Side-chain swaps in a minibinder against a LexA repressor DNA-binding domain-containing protein

The target was a bacterial protein containing a LexA repressor DNA-binding domain, and the sequence used may represent just one domain of it.

Target sequence: MHVQVEIELDVPPTTVHHEFMQRSANSLTNDKNSVHITTPKDREMMIMAEFTMQKARQGDVVDKIGKTFHFIKNYQDITIWFPKKASHRPIAAKSYTPKQGQYLAFIYYYTKLNGRSPAERDIQNYFKTTPPTVHRMILELEKRGLITRVPNQPRSIKLLLSRAEIPDLN

The site lay mainly on two helical stretches of the target, T15 to L28 and K64 to F71, and on the loop from I72 to N74. A 75-residue minibinder faced it with its first two helices.

Starting binder: SVSQAFDYVDEFAEKTGASVDTKLTLNARLFNLLIYKNPELFRRQVRALARENGLDMDLADEFIDKVIEEFRRMQ

Backbone model:
Amino acid sequence: MHVQVEIELDVPPTTVHHEFMQRSANSLTNDKNSVHITTPKDREMMIMAEFTMQKARQGDVVDKIGKTFHFIKNYQDITIWFPKKASHRPIAAKSYTPKQGQYLAFIYYYTKLNGRSPAERDIQNYFKTTPPTVHRMILELEKRGLITRVPNQPRSIKLLLSRAEIPDLN
Amino acid sequence: SVSQAFDYVDEFAEKTGASVDTKLTLNARLFNLLIYKNPELFRRQVRALARENGLDMDLADEFIDKVIEEFRRMQ
């Protein structure tokens, strides 16, 4: 099971935050090589852990992660994701169409401006299109390894590309 | 260093056979020591945790002393 934990802080993460996340993820994972701790350049008040866990019910994983991080007083929000595959960037600029690129750019800037992922309705409203069209595009972006998401969880879309790999929003 | 302090948690958990849950709680107590700078609270909480989980109290006290010493060196 692939797990992604996002923690929004009220201060920029320090070495103490990073070491705590690394050591705690190392104790939770079934594969220490799967552990990645990052702070995205556009989310300076966030720390994220990605790792794998042994097969279990998602509810049991949520409980374990919640217990692990409830002792940290500087965190405002903890968000937990269960992507279908590891957060990996199969990246070349030629791996997406111009329209796919505009969806990626919108997801990036919406998240930067609003502090959370867009829902499919936000995408629908921006591109002035229908719910089935948006949903099919999101599934295609996931299939191409450009995003992750959790089915049936709104605002779960996560970009697998760096800012430099994403086009400007037109 | 911060890394050395967390190494002491790993060593203590290994020496005592502490459960994963106990080790995660120790990480949280160390995090709070380093952020909120209250060594006597850290000592009290770790001793309580060790007692509740049947861990060797002499090893726990040795661990606590090592961590607090490292914390003070970082101040």

Binding was never measured, and all structures and outcomes here are computational predictions. Each step changed the incumbent, meaning the best design up to that point.

The first swap was N27K, in the binder's second helix. Relative to the incumbent, predicted affinity fell sharply. N27 had rested against the target's F20, whereas the variant could not be placed with confidence. Lysine may have been a poor fit because it brought positive charge near both that nonpolar ring and the target's R23.

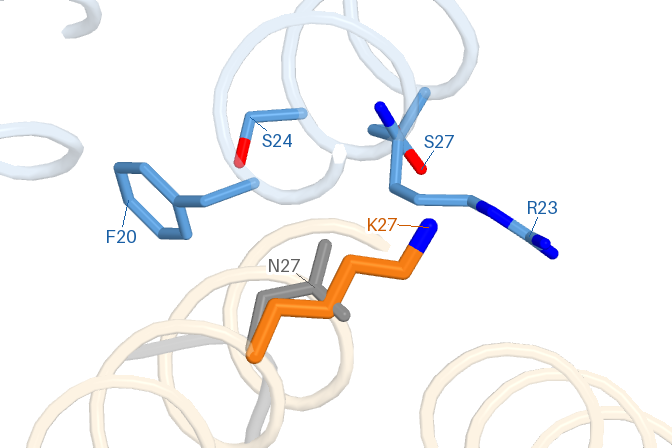
N27K overlaid on the earlier pose near target F20, R23, S24 and S27, with the old side chain gray, the new one orange and target residues blue. In every panel, a dashed line is a polar contact in that particular model; only those that persist from model to model count as bonds in the text.

Benchmarked against the incumbent, the L24N variant ranked far lower for predicted binding. The binder's L24, also in helix 2, had packed against the target's S24, S27 and L28. No reliable pose emerged with asparagine, which suggests that a shorter, polar side chain could not replace leucine's hydrophobic bulk.

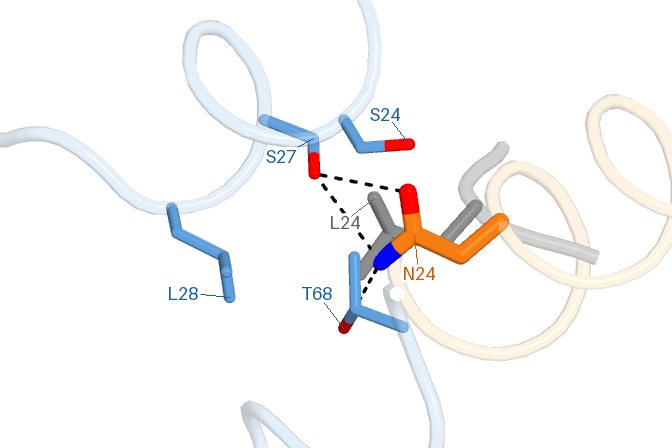
L24N beside target S24, S27, L28 and T68.

Under N27Y, predicted affinity went up. Asparagine had reached only the target's F20, while tyrosine lay against F20, R23 and S24. A broad, uncharged ring can cover both an aromatic neighbor and the flank of an arginine, which may explain why it helped where lysine had not. This variant became the incumbent.

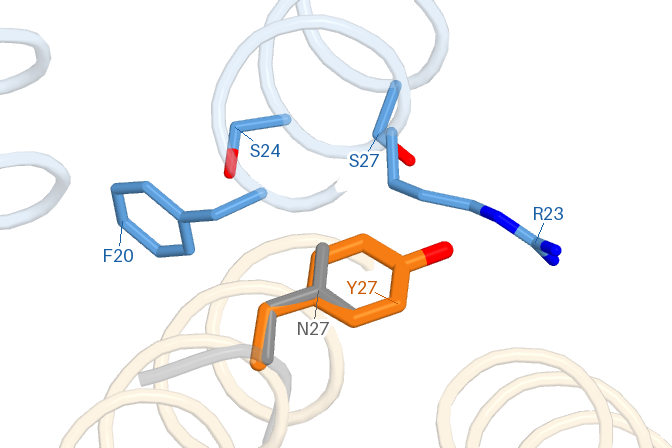
N27Y with target F20, R23, S24 and S27.

Next came Y27M+Y36V, which lowered predicted affinity greatly. Methionine kept the target's F20 and R23 but lost S24. Farther along helix 2, Y36 had packed on the target's K73 and hydrogen bonded to the backbone of N74, whereas valine only grazed K73. The binder's V20 also left the target's S27. Both swaps removed a ring and some contact, so neither could be blamed alone.

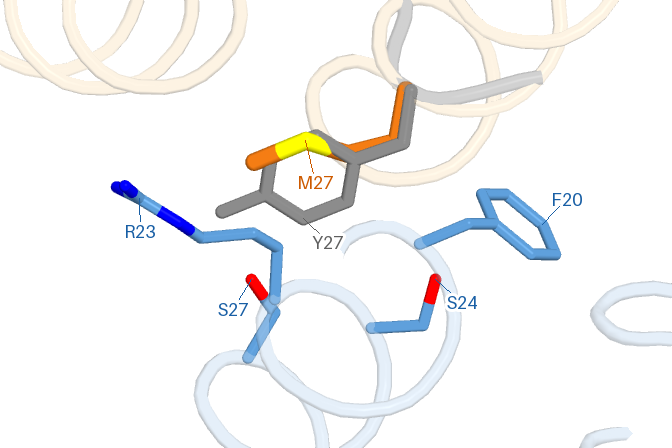
Y27M near target F20, R23, S24 and S27, with the old binder overlaid on the new pose.

Set against the incumbent, F31Y+I35L ranked higher for predicted binding. In helix 2, Y31 preserved phenylalanine's packing on the target's V16, H17, F20 and I72, and its hydroxyl added a hydrogen bond to H17. L35 touched H17 as well as V16, which isoleucine had already reached.

Neighboring contacts shifted too. The binder's T25 met the target's F71, while its Y27 and N32 gained hydrogen bonds to the target's S27 and K73 backbone, respectively. The binder's V20 and A28 lost their packing. The gain could not be divided between the two swaps, and both were carried forward.

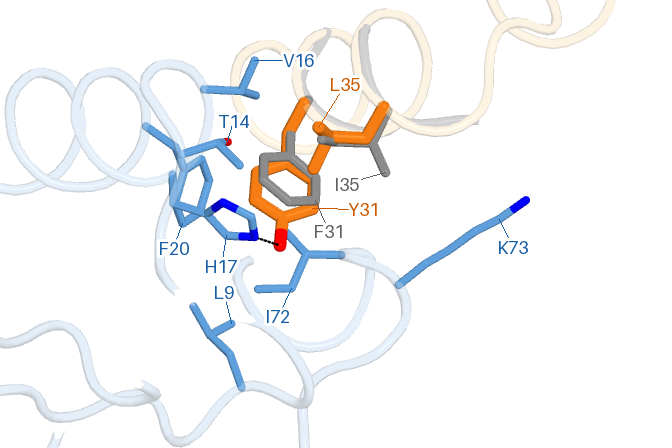
F31Y+I35L near target V16, H17, F20 and I72, with the old binder overlaid on the new pose.

Under D7P, predicted affinity dropped steeply. The binder's D7 had formed a salt bridge from helix 1 to the target's R23, and the variant had no dependable pose. Proline removes the charge and also lacks the backbone NH that a helix uses for hydrogen bonding, so either effect could have been responsible.

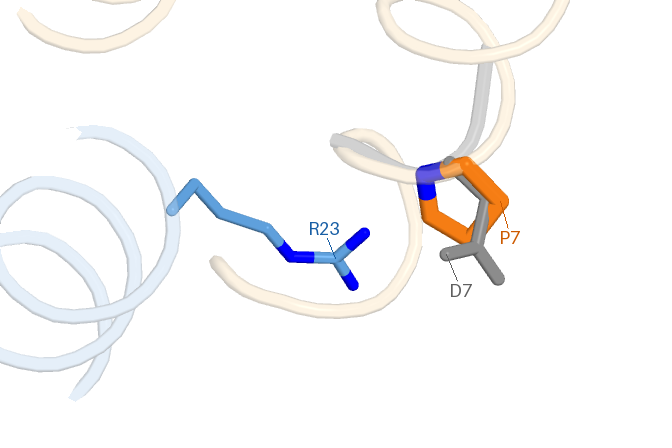
D7P overlaid on the earlier pose beside target R23.

The following step was L24Q, and expected affinity was much reduced. In the incumbent, leucine packed on the target's S24, L28, K64 and T68. Glutamine hydrogen bonded to S24 and the T68 backbone but gave up L28 and K64. The binder's A28 regained the target's F71, but its D21 salt bridge and its K23 and T25 contacts disappeared. Together with L24N, this suggested that polar groups were a poor trade for nonpolar packing here.

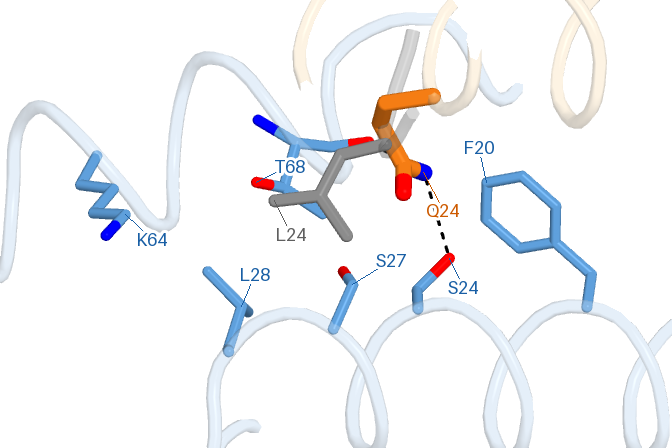
L24Q among target S24, L28, K64 and T68.

Compared with the incumbent, the Y36W variant ranked lower for predicted binding. Tyrosine had packed on the target's K73 and N74 and hydrogen bonded to N74, but tryptophan made only glancing contact with N74. The bond from binder Y27 to target S27 also went. This loop seemed to suit tyrosine's shape and hydroxyl better than a larger ring.

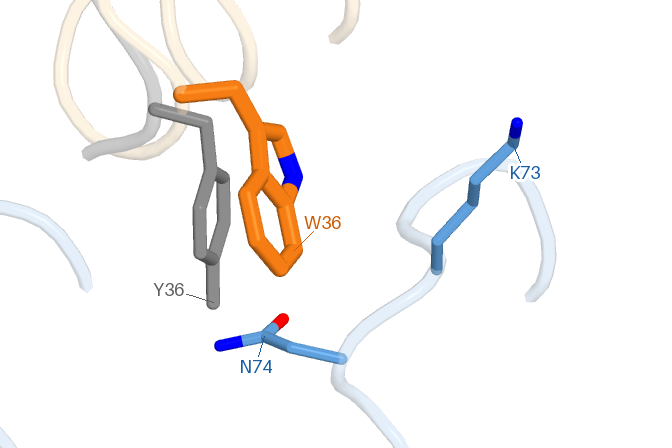
Y36W next to target K73 and N74.

Under F6H+R29K, predicted affinity went far down. F6, in the binder's first helix, had packed on the target's E19, F20 and R23, and R29, in its second, on the target's F71. Histidine is smaller and more polar than phenylalanine, and lysine lacks arginine's flat guanidinium group. With no trustworthy pose, this step could not separate their effects.

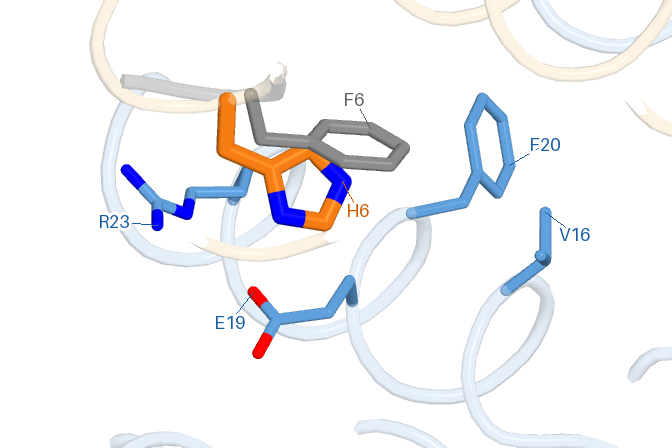
F6H overlaid on the earlier pose near target V16, E19, F20 and R23.

Then came N32Q, which lowered predicted affinity relative to the incumbent. From helix 2, N32 had hydrogen bonded to the backbone of the target's F71 and K73 and packed on K73. Glutamine merely brushed F71. The binder's V20 and A28 recovered some packing, but its K23 and Y27 lost their bonds to the target's S27, and its Y36 lost packing on the target's N74. One extra methylene probably put the amide out of register with the backbone.

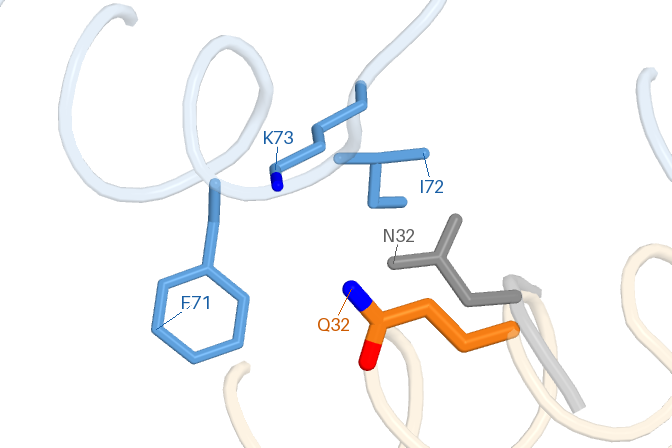
N32Q beside target F71, I72 and K73.

Benchmarked against the incumbent, R29K alone ranked lower for predicted binding. Arginine had lain against the target's F71, while lysine found no stable partner, and the binder's T25 and Y27 each lost a contact. Since the charge was unchanged, arginine's flat end probably mattered. The drop was milder than with F6H+R29K, implying that F6H had added to that loss.

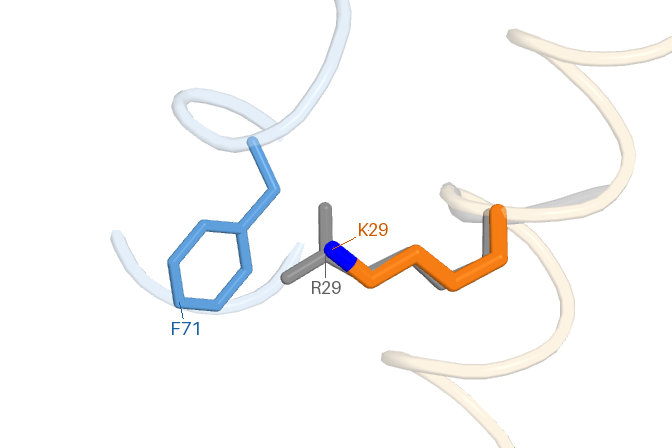
R29K beside target F71.

Under D21N, predicted affinity held about steady. The salt bridge from the binder's D21, in helix 2, to the target's K64 became a hydrogen bond to the same lysine. A neutral polar partner appeared sufficient, but with no clear gain the incumbent kept D21.

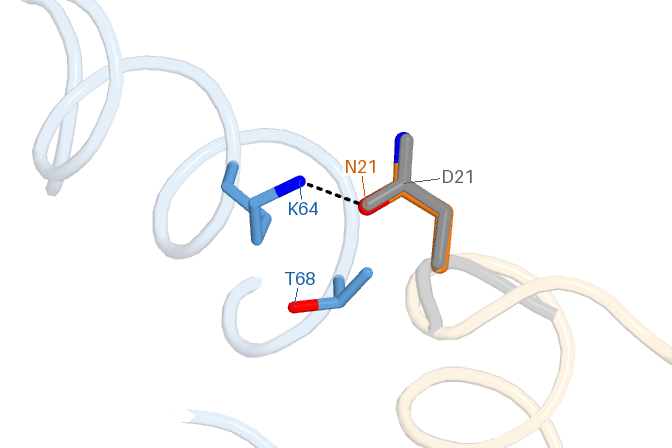
D21N near target K64 and T68.

The next step, V2Q+L34I, reduced expected affinity considerably. At the start of the binder's first helix, V2 had packed on the target's T15, V16 and E19. Glutamine kept V16 and hydrogen bonded to T15 but lost E19. In helix 2, I34 touched the target's V16 just as leucine had. The binder's N32 and Y36 also lost contacts with the target's loop. Poorer packing around V16 may have shifted the binder, though neither swap was tested alone.

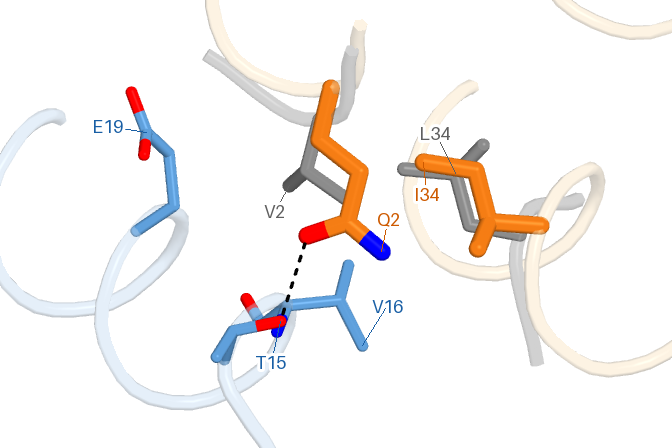
V2Q+L34I with target T15, V16 and E19.

Measured against the incumbent's prediction, F6I+K23Q ranked far lower for binding. The binder's F6 had covered the target's E19, F20 and R23, and its K23, in helix 2, had hydrogen bonded to the target's S27. The variant could not be positioned reliably. Like F6H, F6I removed the phenyl ring, hinting that it mattered, but K23Q could also have caused the loss.

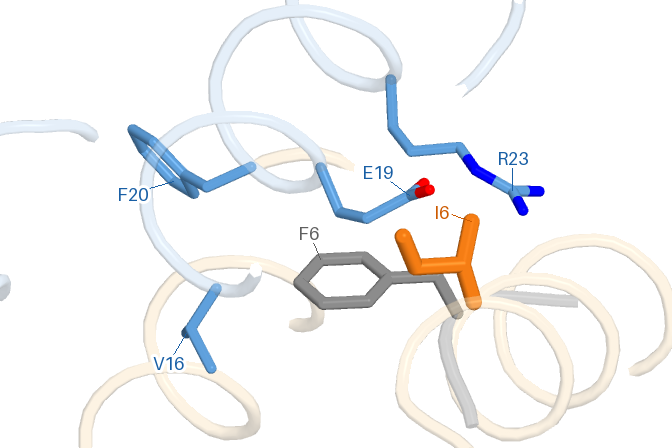
F6I overlaid on the earlier pose near target V16, E19, F20 and R23.

Under T25I, predicted affinity rose. Threonine, in the binder's second helix, had touched only the target's F71. Isoleucine packed on both T68 and F71, and the binder's A28 returned to F71. Replacing a hydroxyl with a larger nonpolar group probably filled the space beside that ring more fully. This variant became the incumbent.

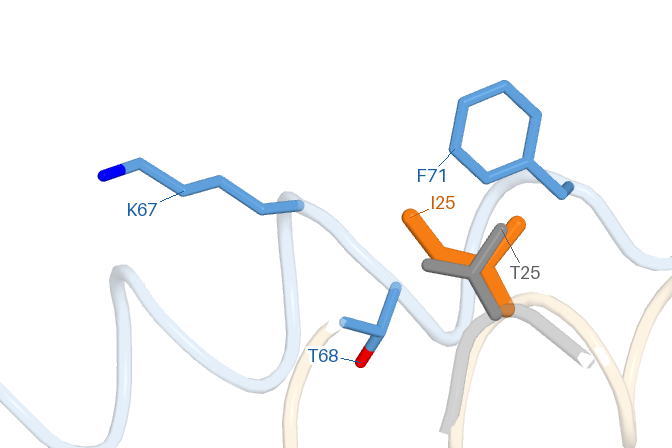
T25I near target K67, T68 and F71.

With L35K, predicted affinity fell far below the incumbent's. The binder's L35 had packed on the target's V16 and H17, while lysine held no lasting contact. The binder's I25 also left the target's T68, and its N32 lost contacts with the target's I72 and K73. A patch that had accepted isoleucine and leucine seemed ill suited to a flexible, charged side chain.

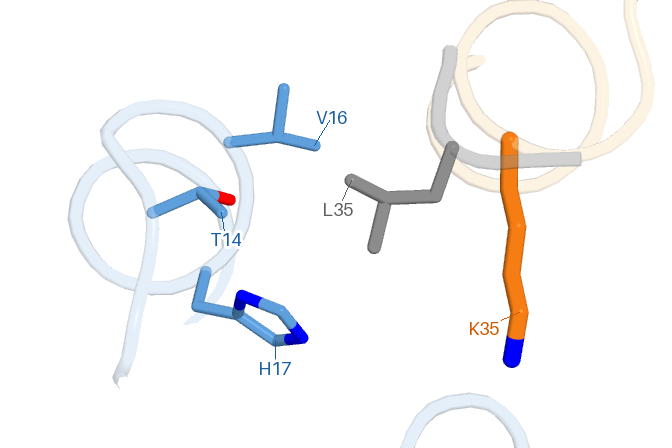
L35K near target T14, V16 and H17.

Benchmarked against the incumbent, the Y31Q variant ranked much lower for predicted binding. Glutamine still touched the target's V16 and F20, but lost the packing on H17 and I72 and the hydrogen bond to H17. The binder's N32 also lost its packing on the target's K73. Both phenylalanine and tyrosine had spanned this pocket, so the missing ring was the likely cause.

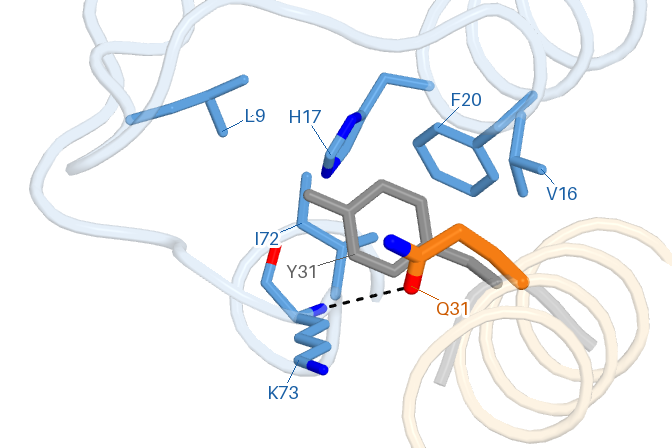
Y31Q among target V16, H17, F20 and I72.

The best design overall carried T25I+N27Y+F31Y+I35L. It ranked far above the starting binder for predicted binding, and its interface was modelled with confidence.

Final binder: SVSQAFDYVDEFAEKTGASVDTKLILYARLYNLLLYKNPELFRRQVRALARENGLDMDLADEFIDKVIEEFRRMQ

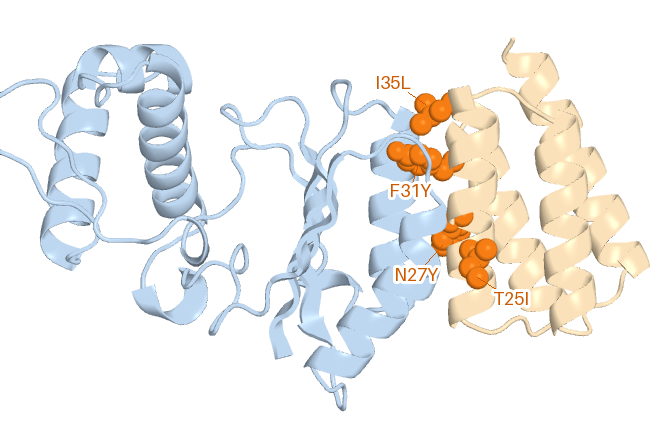
The final complex, with the target pale blue, the binder pale orange and side chains that differ from the start shown as orange spheres.

For this target, the predictions favored an aromatic and hydrophobic face on the binder's second helix. They preferred tyrosine at binder position 27, over the target's F20 and R23, and a ring at 31, reaching the target's V16, H17, F20 and I72. Aliphatic side chains suited binder positions 24, 25 and 35, with leucine near the target's L28, isoleucine near its F71 and leucine near its V16, respectively. Toward the target's loop, shape and reach appeared important, favoring the binder's R29, N32 and Y36 over close relatives. Binder position 21 accepted either aspartate or asparagine opposite the target's K64.

On the first helix, the predictions supported keeping the binder's V2, F6 and D7 against the target's T15 to R23 stretch, although the evidence came from paired swaps or from proline. They disfavored lysine at binder positions 27, 29 and 35, amides at 24 and 31, and proline at 7. New hydrogen bonds did not make up for lost packing, and the designs predicted to bind better had extended the packing already in place.